# Side-chain replacements in a minibinder against an HTH asnC-type protein

The target was an HTH asnC-type domain-containing protein from the Bacteroidota/Chlorobiota group.

Target sequence: MKPLDEIDRKLLNVLQSNSRITIRELSEKLHLSTTPIHERIKKLEKNGFIKQYITLVDPKLFGKRLIAYVSVSLNKHTKEAIEEFEKEMDKMDEVMECYYISGNIDFLLKVYCTDMDDFHNFVTTKFSTIGNISQFVSSFVMTEVKVKHQFKL

Starting binder: MTELERIIETLEKARSILQGYSPDDDSPFAQDMIRSAYEVARYFIVSYFRERGKPPKVEPLELKGGRISLEDALSFVREALAELKGEQ

The predicted pose of the binder on its target:
């Protein structure tokens, strides 16, 4: 696999900020004709440098105003117990991220809810049914100080 | 909705959550929700008055080992609500 060149890096930097940019606009920005740009983008997609395209929506406009980070520890750490917990997390739409982490805590979750009442309902009706939990600690996001989705290349 | 109205609404939900527990609720989920309701209420009332250059009249509690009793959490949230509603 060939390493990225400077033009590829510039393409990726621009696309990370505005994936709706047209090939014509990229042509003007990079001083290349449209065909080489199209070919480079196809190569970046084929080779996995562009993993996927997504659209970010503002969760607050849909009532998802509360973000909780939840730390979870399990009583049993058998392979089967861990896999069962992972399957349960996969079923819960409220759980946007779930990481198996190092240290004294087993999992770190990012949970989106409308408010504290909704979070309480989520915990009492879904999460509390999981029997293998020894520690459950919630931290609510008060302010989003910095959230970035892009790497400078 | 004003900032104060949003804060009051949040604390009213915290109070409602706390009212659904009993002192006998000892599960890690109950303990976490009681602490969380208190900490959210504390954050908002302290922040509201800090921006106005004065402390709230209700006094925040110091948590022993990161825990707070249901009675103390409810008492704090009720007093915080009363003080914030007096600002309307």
């Amino acid at each position: 696999m060939k390493p990225l060149d400077e033009i590829d890096r510039k393409l990726l930097n621009v696309l990370q900020s505005n994936s709706r940019i047209t090939i014509r606009e990229l042509s003007e920005k990079l001083h290349l004709s449209t065909t080489p740009i199209h070919e480079r983008i196809k190569k970046l997609e084929k080779n996995g440098f562009i993993k996927q395209y997504i659209t970010l929506v503002d969760p607050k406009l849909f009532g998802k105003r509360l973000i909780a980070y939840v730390s979870v520890s399990l009583n049993k750490h058998t392979k089967e117990a861990i896999e069962e917990f992972e399957k349960e997390m996969d079923k819960m739409d409220e759980v946007m991220e779930c990481y198996y982490i190092s240290g004294n805590i087993d999992f770190l979750l990012k949970v989106y809810c409308t408010d504290m009442d909704d979070f309480h309902n989520f915990v009492t009706t879904k999460f509390s049914t999981i029997g293998n939990i020894s520690q459950f600690v919630s931290s609510f996001v008060m302010t989003e100080v910095k959230v970035k989705h892009q790497f400078k290349l | 909705m004003t900032e104060l109205e949003r804060i009051i609404e949040t604390l009213e939900k915290a109070r409602s959550i706390l009212q659904g527990y009993s002192p006998d609720d000892d599960s890690p989920f109950a303990q976490d929700m009681i602490r969380s309701a208190y900490e959210v209420a504390r954050y908002f009332i302290v922040s509201y008055f800090r921006e106005r250059g004065k402390p709230p009249k209700v006094e925040p509690l110091e948590l022993k080992g990161g825990r707070i009793s249901l009675e103390d959490a409810l008492s704090f949230v009720r007093e915080a609500l009363a003080e914030l509603k007096g600002e309307q």

All structures and effects on binding described here are computed predictions, not measured results.

## 1. F29V + R35I

The F29V + R35I variant was predicted to engage the target about as strongly as the starting design, which remained the incumbent. In binder helix 2, F29 had reached target V123, F127, S128, I133 and F136, whereas valine reached only V123 and F136. Isoleucine gave up the hydrogen bond from R35 to the backbone of target S138. These losses apparently cost little in this combination.

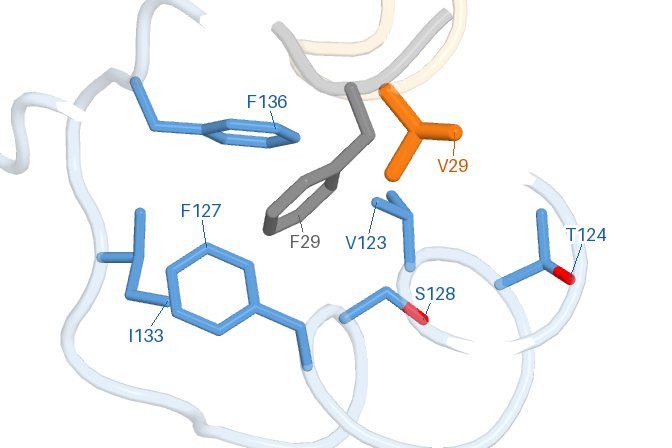
F29V beside target V123, F127, S128, I133 and F136, with the old side chain gray, the new one orange and target residues blue. Dashes in these pictures mark polar contacts in a single prediction; the discussion ignores those that don't recur across predictions.

## 2. F29L + S36Y

The binder with F29L + S36Y was expected to bind far less avidly than the incumbent and was dropped. Leucine lay against target H120 and V123, losing F136. Farther along helix 2, S36 had touched only target F140, while tyrosine added L66, M116 and M142. The salt bridge from binder K13 to target D115 disappeared, so the bulky ring may have gained its contacts by unsettling the rest of the interface.

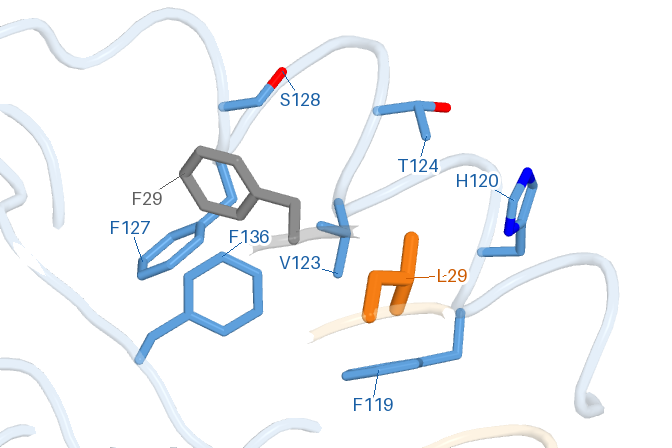
F29L near target H120, V123, F127 and F136.

## 3. A14I + A37I

For predicted binding, A14I + A37I was detrimental, and the incumbent stayed. Both alanines, in helices 1 and 2 respectively, had only grazed target M116. I14 did the same, but I37 pressed against it, and binder K13 lost its packing against target D115. Crowding at position 37 is a plausible cause, though neither replacement was tested alone.

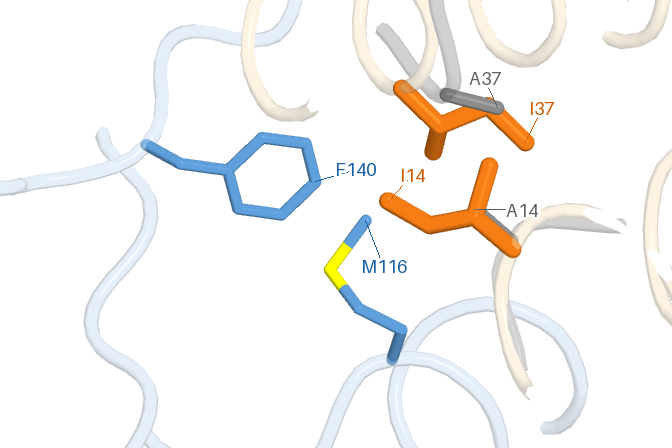
A37I and A14I with target M116 and F140.

## 4. I17T

In the prediction, the I17T variant engaged the target less strongly than the incumbent did, and it was discarded. In helix 1, I17 had rested on target M116 and H120. Threonine kept H120 and formed a hydrogen bond to target D117, but let go of M116. The polar bond probably did not make up for the smaller hydrophobic surface.

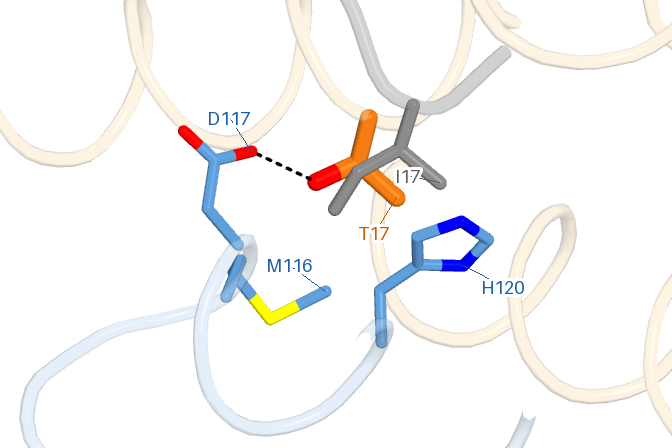
I17T with target M116, D117 and H120.

## 5. P28F + F29Q

With P28F + F29Q, the binder was expected to bind about as avidly as the incumbent, which was retained. P28, in helix 2, had only skimmed target S134 and F136, while phenylalanine covered I133 through F136. Glutamine kept only target F136 from the partners of F29. A gain at one position may have offset a loss at the next, or both effects may have been small.

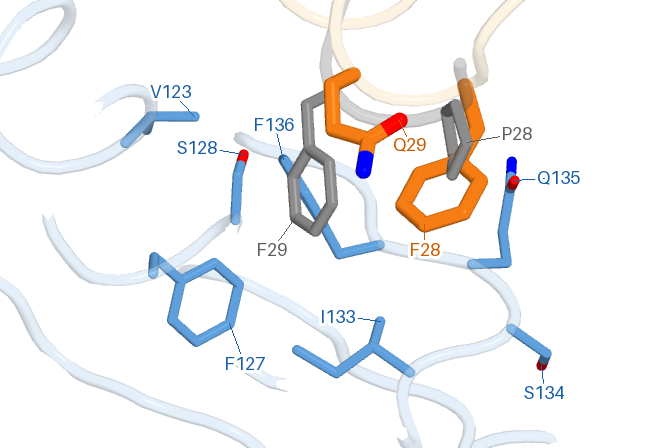
F29Q and P28F near target V123, F127 and I133 through F136.

## 6. A37S + I45L

A37S + I45L was roughly neutral for modelled binding and was not kept. Serine brushed target M116 just as alanine had, and position 45, also in helix 2, made no lasting target contact with either side chain. A small polar residue seemed to be tolerated at position 37.

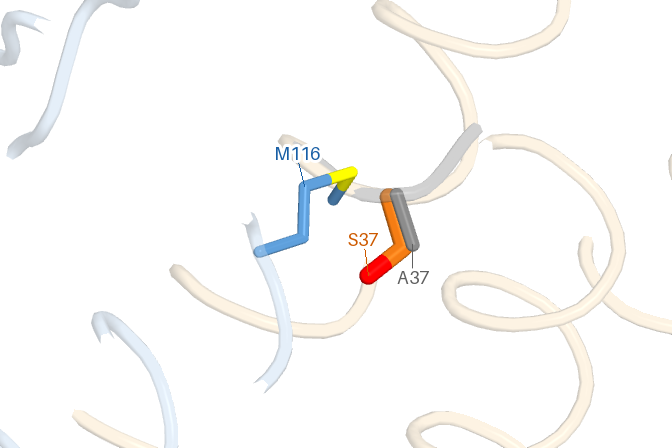
A37S beside target M116.

## 7. V40A

The V40A variant was computed to engage the target far less strongly than the incumbent and was rejected. From helix 2, valine had touched both target M116 and F140, while alanine reached only F140. Removing two methyl groups likely left a gap over this hydrophobic patch. M116 alone cannot explain the result, since V40 also lost that contact in variant 1 without an evident penalty.

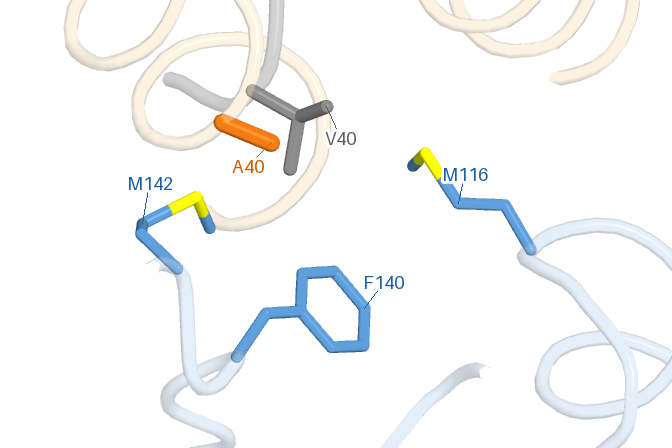
V40A with target M116, F140 and M142.

## 8. S75A

The binder with S75A was predicted to bind about as avidly as the incumbent, so serine stayed. Position 75 lay in helix 3, where neither residue made sustained contact with the target, consistent with the hydroxyl mattering little.

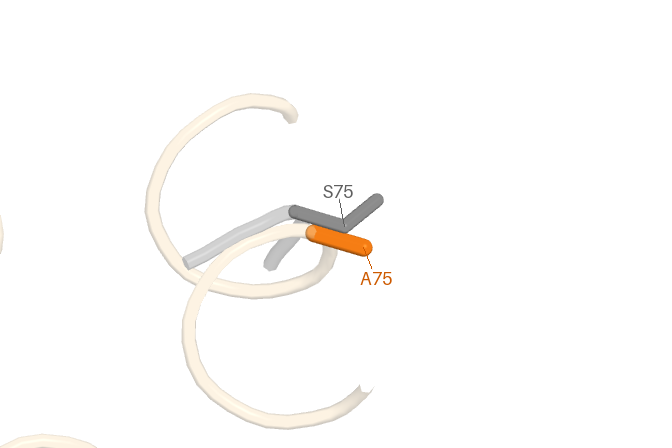
S75A, with no target residue near enough to be drawn.

## 9. A14Y + D32Q

For predicted binding, A14Y + D32Q was severely detrimental, and the pair was dropped. D32, in helix 2, had sat against target strand residues F136, V137 and S138, hydrogen bonding to both the backbone and side chain of S138. A14 had lightly touched target M116. The variant could not be placed reliably on the target, so its contacts are unknown. Glutamine may have disrupted the hydrogen bonds, tyrosine may have been too large, or both.

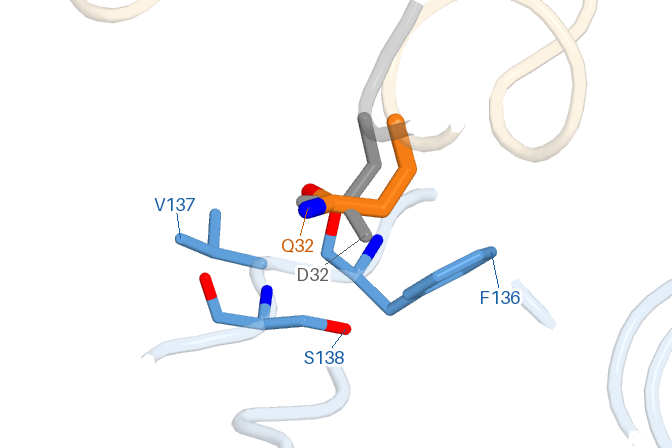
D32Q with target F136, V137 and S138.

## 10. A14I + F44H

The A14I + F44H variant was predicted to engage the target more strongly than the incumbent and took its place. I14, like alanine, only grazed target M116. In helix 2, F44 had lacked a stable target partner, while histidine just reached target M142. Nearby, binder V40 traded target M116 for M142. These small shifts do not clearly explain the gain or assign it to either replacement, but they make A37I the likelier culprit in variant 3.

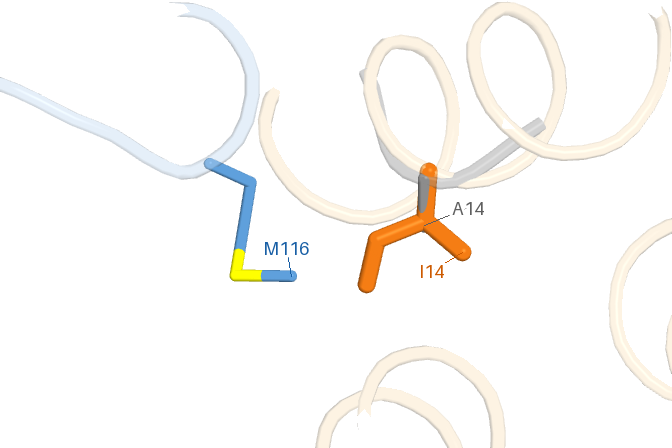
A14I beside target M116.

## 11. Q31N + R35V

With Q31N + R35V, the binder was expected to bind less avidly than the new incumbent, and neither replacement was kept. Position 31 in helix 2 had no persistent target contact before or after. Valine could not reproduce the hydrogen bond from R35 to the backbone of target S138, and binder V40 lost target M142. The hydrogen bond is an incomplete explanation, because variant 1 had tolerated its loss.

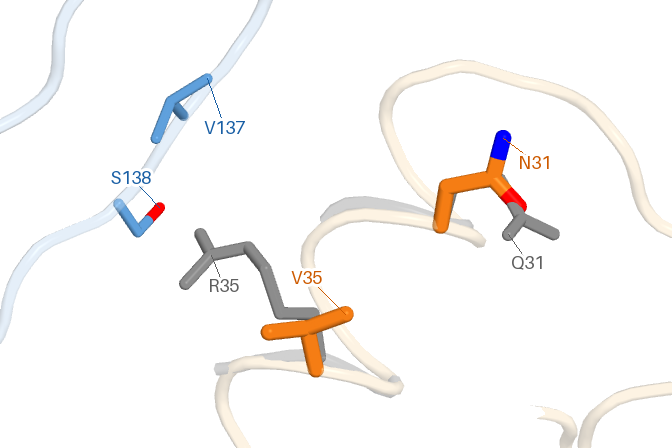
R35V and Q31N near target V137 and S138.

## 12. M33F + A37S

M33F + A37S was beneficial for computed binding, and both helix 2 replacements joined the incumbent. Methionine had lain against target F119 and H120, whereas phenylalanine met M116 and H120. Position 37 still only brushed target M116. Binder S36 gained target S138, and binder I17 exchanged target M116 for D117. The rigid ring may have filled this space better. A37S had looked neutral in variant 6, which hints at M33F without isolating it.

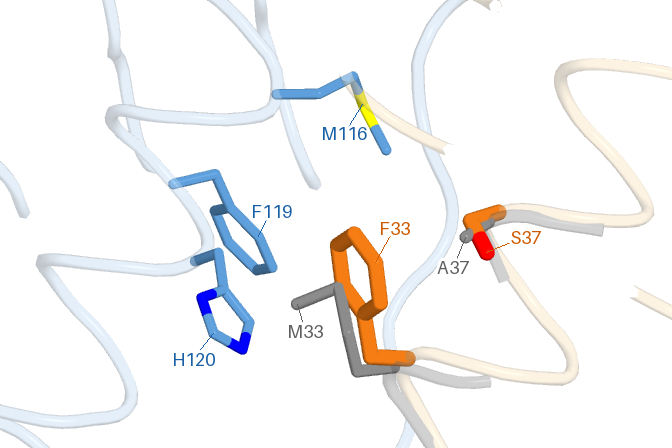
M33F and A37S with target M116, F119 and H120.

## 13. P28W + S37P

As modelled, the P28W + S37P variant engaged the target less strongly than the incumbent did and was set aside. Where P28 had hardly reached target F136, tryptophan spread over V123, F127, S128, I133 and F136. However, binder F29 lost target F136, and binder F33 lost target M116. P37 kept the faint contact with M116, but proline lacks the backbone NH that helical hydrogen bonding needs. Either a strained helix or displaced neighbours could have outweighed the added contacts.

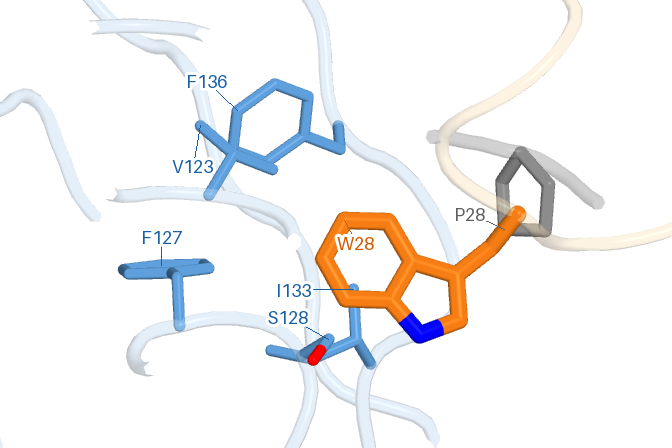
P28W with target V123, F127, S128, I133 and F136.

## 14. I17Y

The binder with I17Y was expected to bind far less avidly than the incumbent, so isoleucine stayed. I17 had contacted target D117 and H120. Tyrosine hydrogen bonded to the backbone and side chain of D117 but left H120. Binder K13 also lost its salt bridge to target D115, and binder F33 lost target M116. As with threonine, new hydrogen bonds did not bring a gain, perhaps here because the ring disturbed the surrounding fit.

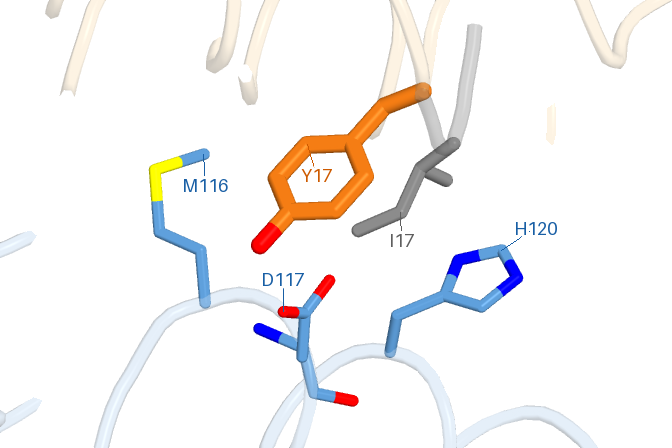
I17Y with target M116, D117 and H120.

## 15. S36V + S37A

For modelled binding, S36V + S37A was detrimental, leaving the incumbent in place. S36 had fitted against target S138 and F140, while valine kept only F140. Position 37 skimmed target M116 either way. Since alanine and serine had seemed interchangeable there, the branched side chain at 36 was the more probable cause.

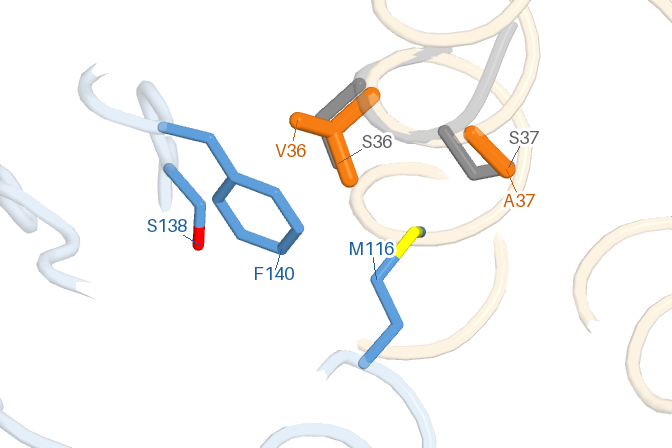
S36V and S37A with target M116, S138 and F140.

## 16. P28I

The P28I variant was predicted to engage the target more strongly than the incumbent and succeeded it. Proline had made only glancing contact with target F136, whereas isoleucine settled against target I133. This single replacement probably added hydrophobic contact without displacing its neighbours. Phenylalanine and tryptophan had reached more of the target from here with no net gain, though each came with a second replacement.

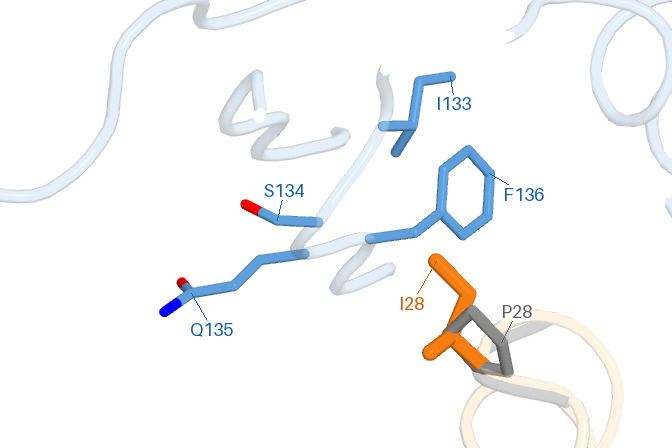
P28I beside target I133, S134, Q135 and F136.

## 17. I17L + S36T

With I17L + S36T, the binder was expected to bind less avidly than the incumbent, and the pair was rejected. Leucine touched target M116, D117 and H120, as I17 did in this incumbent. Threonine kept target F140 but lost S138, and binder K13 lost its packing against target D115. Both losses had also accompanied S36V, suggesting that position 36 had little room for branching, although leucine may have contributed.

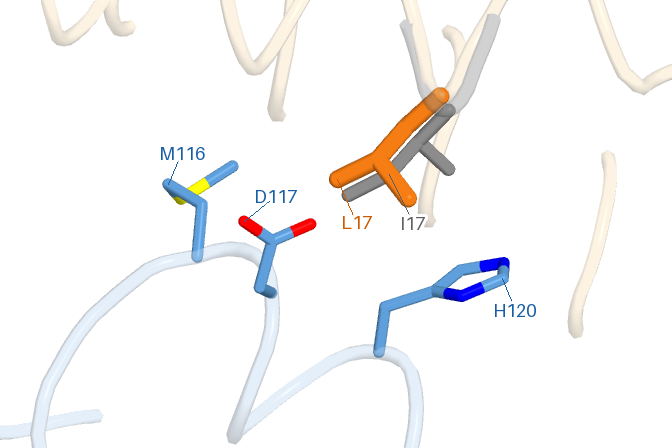
I17L with target M116, D117 and H120.

## 18. Y21L

Y21L was about neutral for predicted binding and was not carried forward. From a binder loop, tyrosine had hydrogen bonded to target H120, which leucine scarcely reached. Binder I28 meanwhile gained target F136. The hydrogen bond may have been worth little, or the new contact may have compensated.

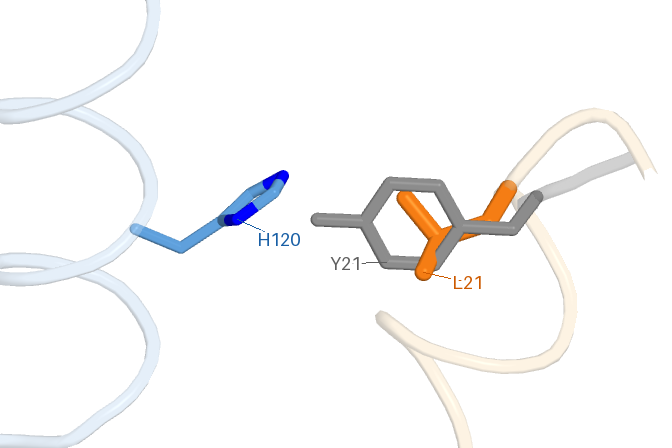
Y21L beside target H120.

## The final design and what the target wants

The best design was variant 16, carrying A14I + P28I + M33F + A37S + F44H. It was predicted to bind far better than the starting design, with a confidently modelled interface.

Final binder: MTELERIIETLEKIRSILQGYSPDDDSIFAQDFIRSSYEVARYHIVSYFRERGKPPKVEPLELKGGRISLEDALSFVREALAELKGEQ

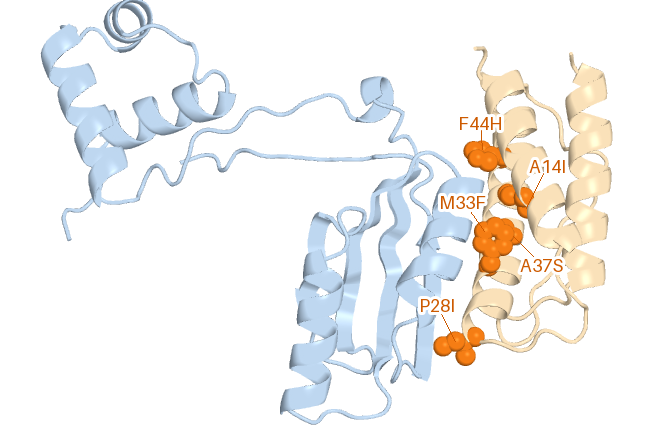
The final complex, with the target pale blue, the binder pale orange and side chains that differ from the start as orange spheres.

The predictions favored hydrophobic side chains of fitting size along binder helices 1 and 2. The clearest cases were isoleucine at 17 over target M116 and H120, isoleucine at 28 against target I133, and valine at 40 against target F140 and M142. Binder I14 and F33, both against target M116 in the final complex, were favored in pairs with H44 and S37 respectively.

Among polar contacts, the final design kept the salt bridge from binder K13 to target D115 and the hydrogen bonds from binder D32 and R35 to target S138, though none was tested alone. Small residues were favored at binder positions 36 (serine) and 37 (serine or alanine). Positions 21, 29, 45 and 75 tolerated at least some change.

The predictions argued against shrinking V40 or putting threonine or tyrosine at 17. On the weaker evidence of paired replacements, they also disfavored enlarging S36, placing isoleucine or proline at 37, and combining A14Y with D32Q. Extra contacts at one position were a poor guide when established contacts were lost elsewhere.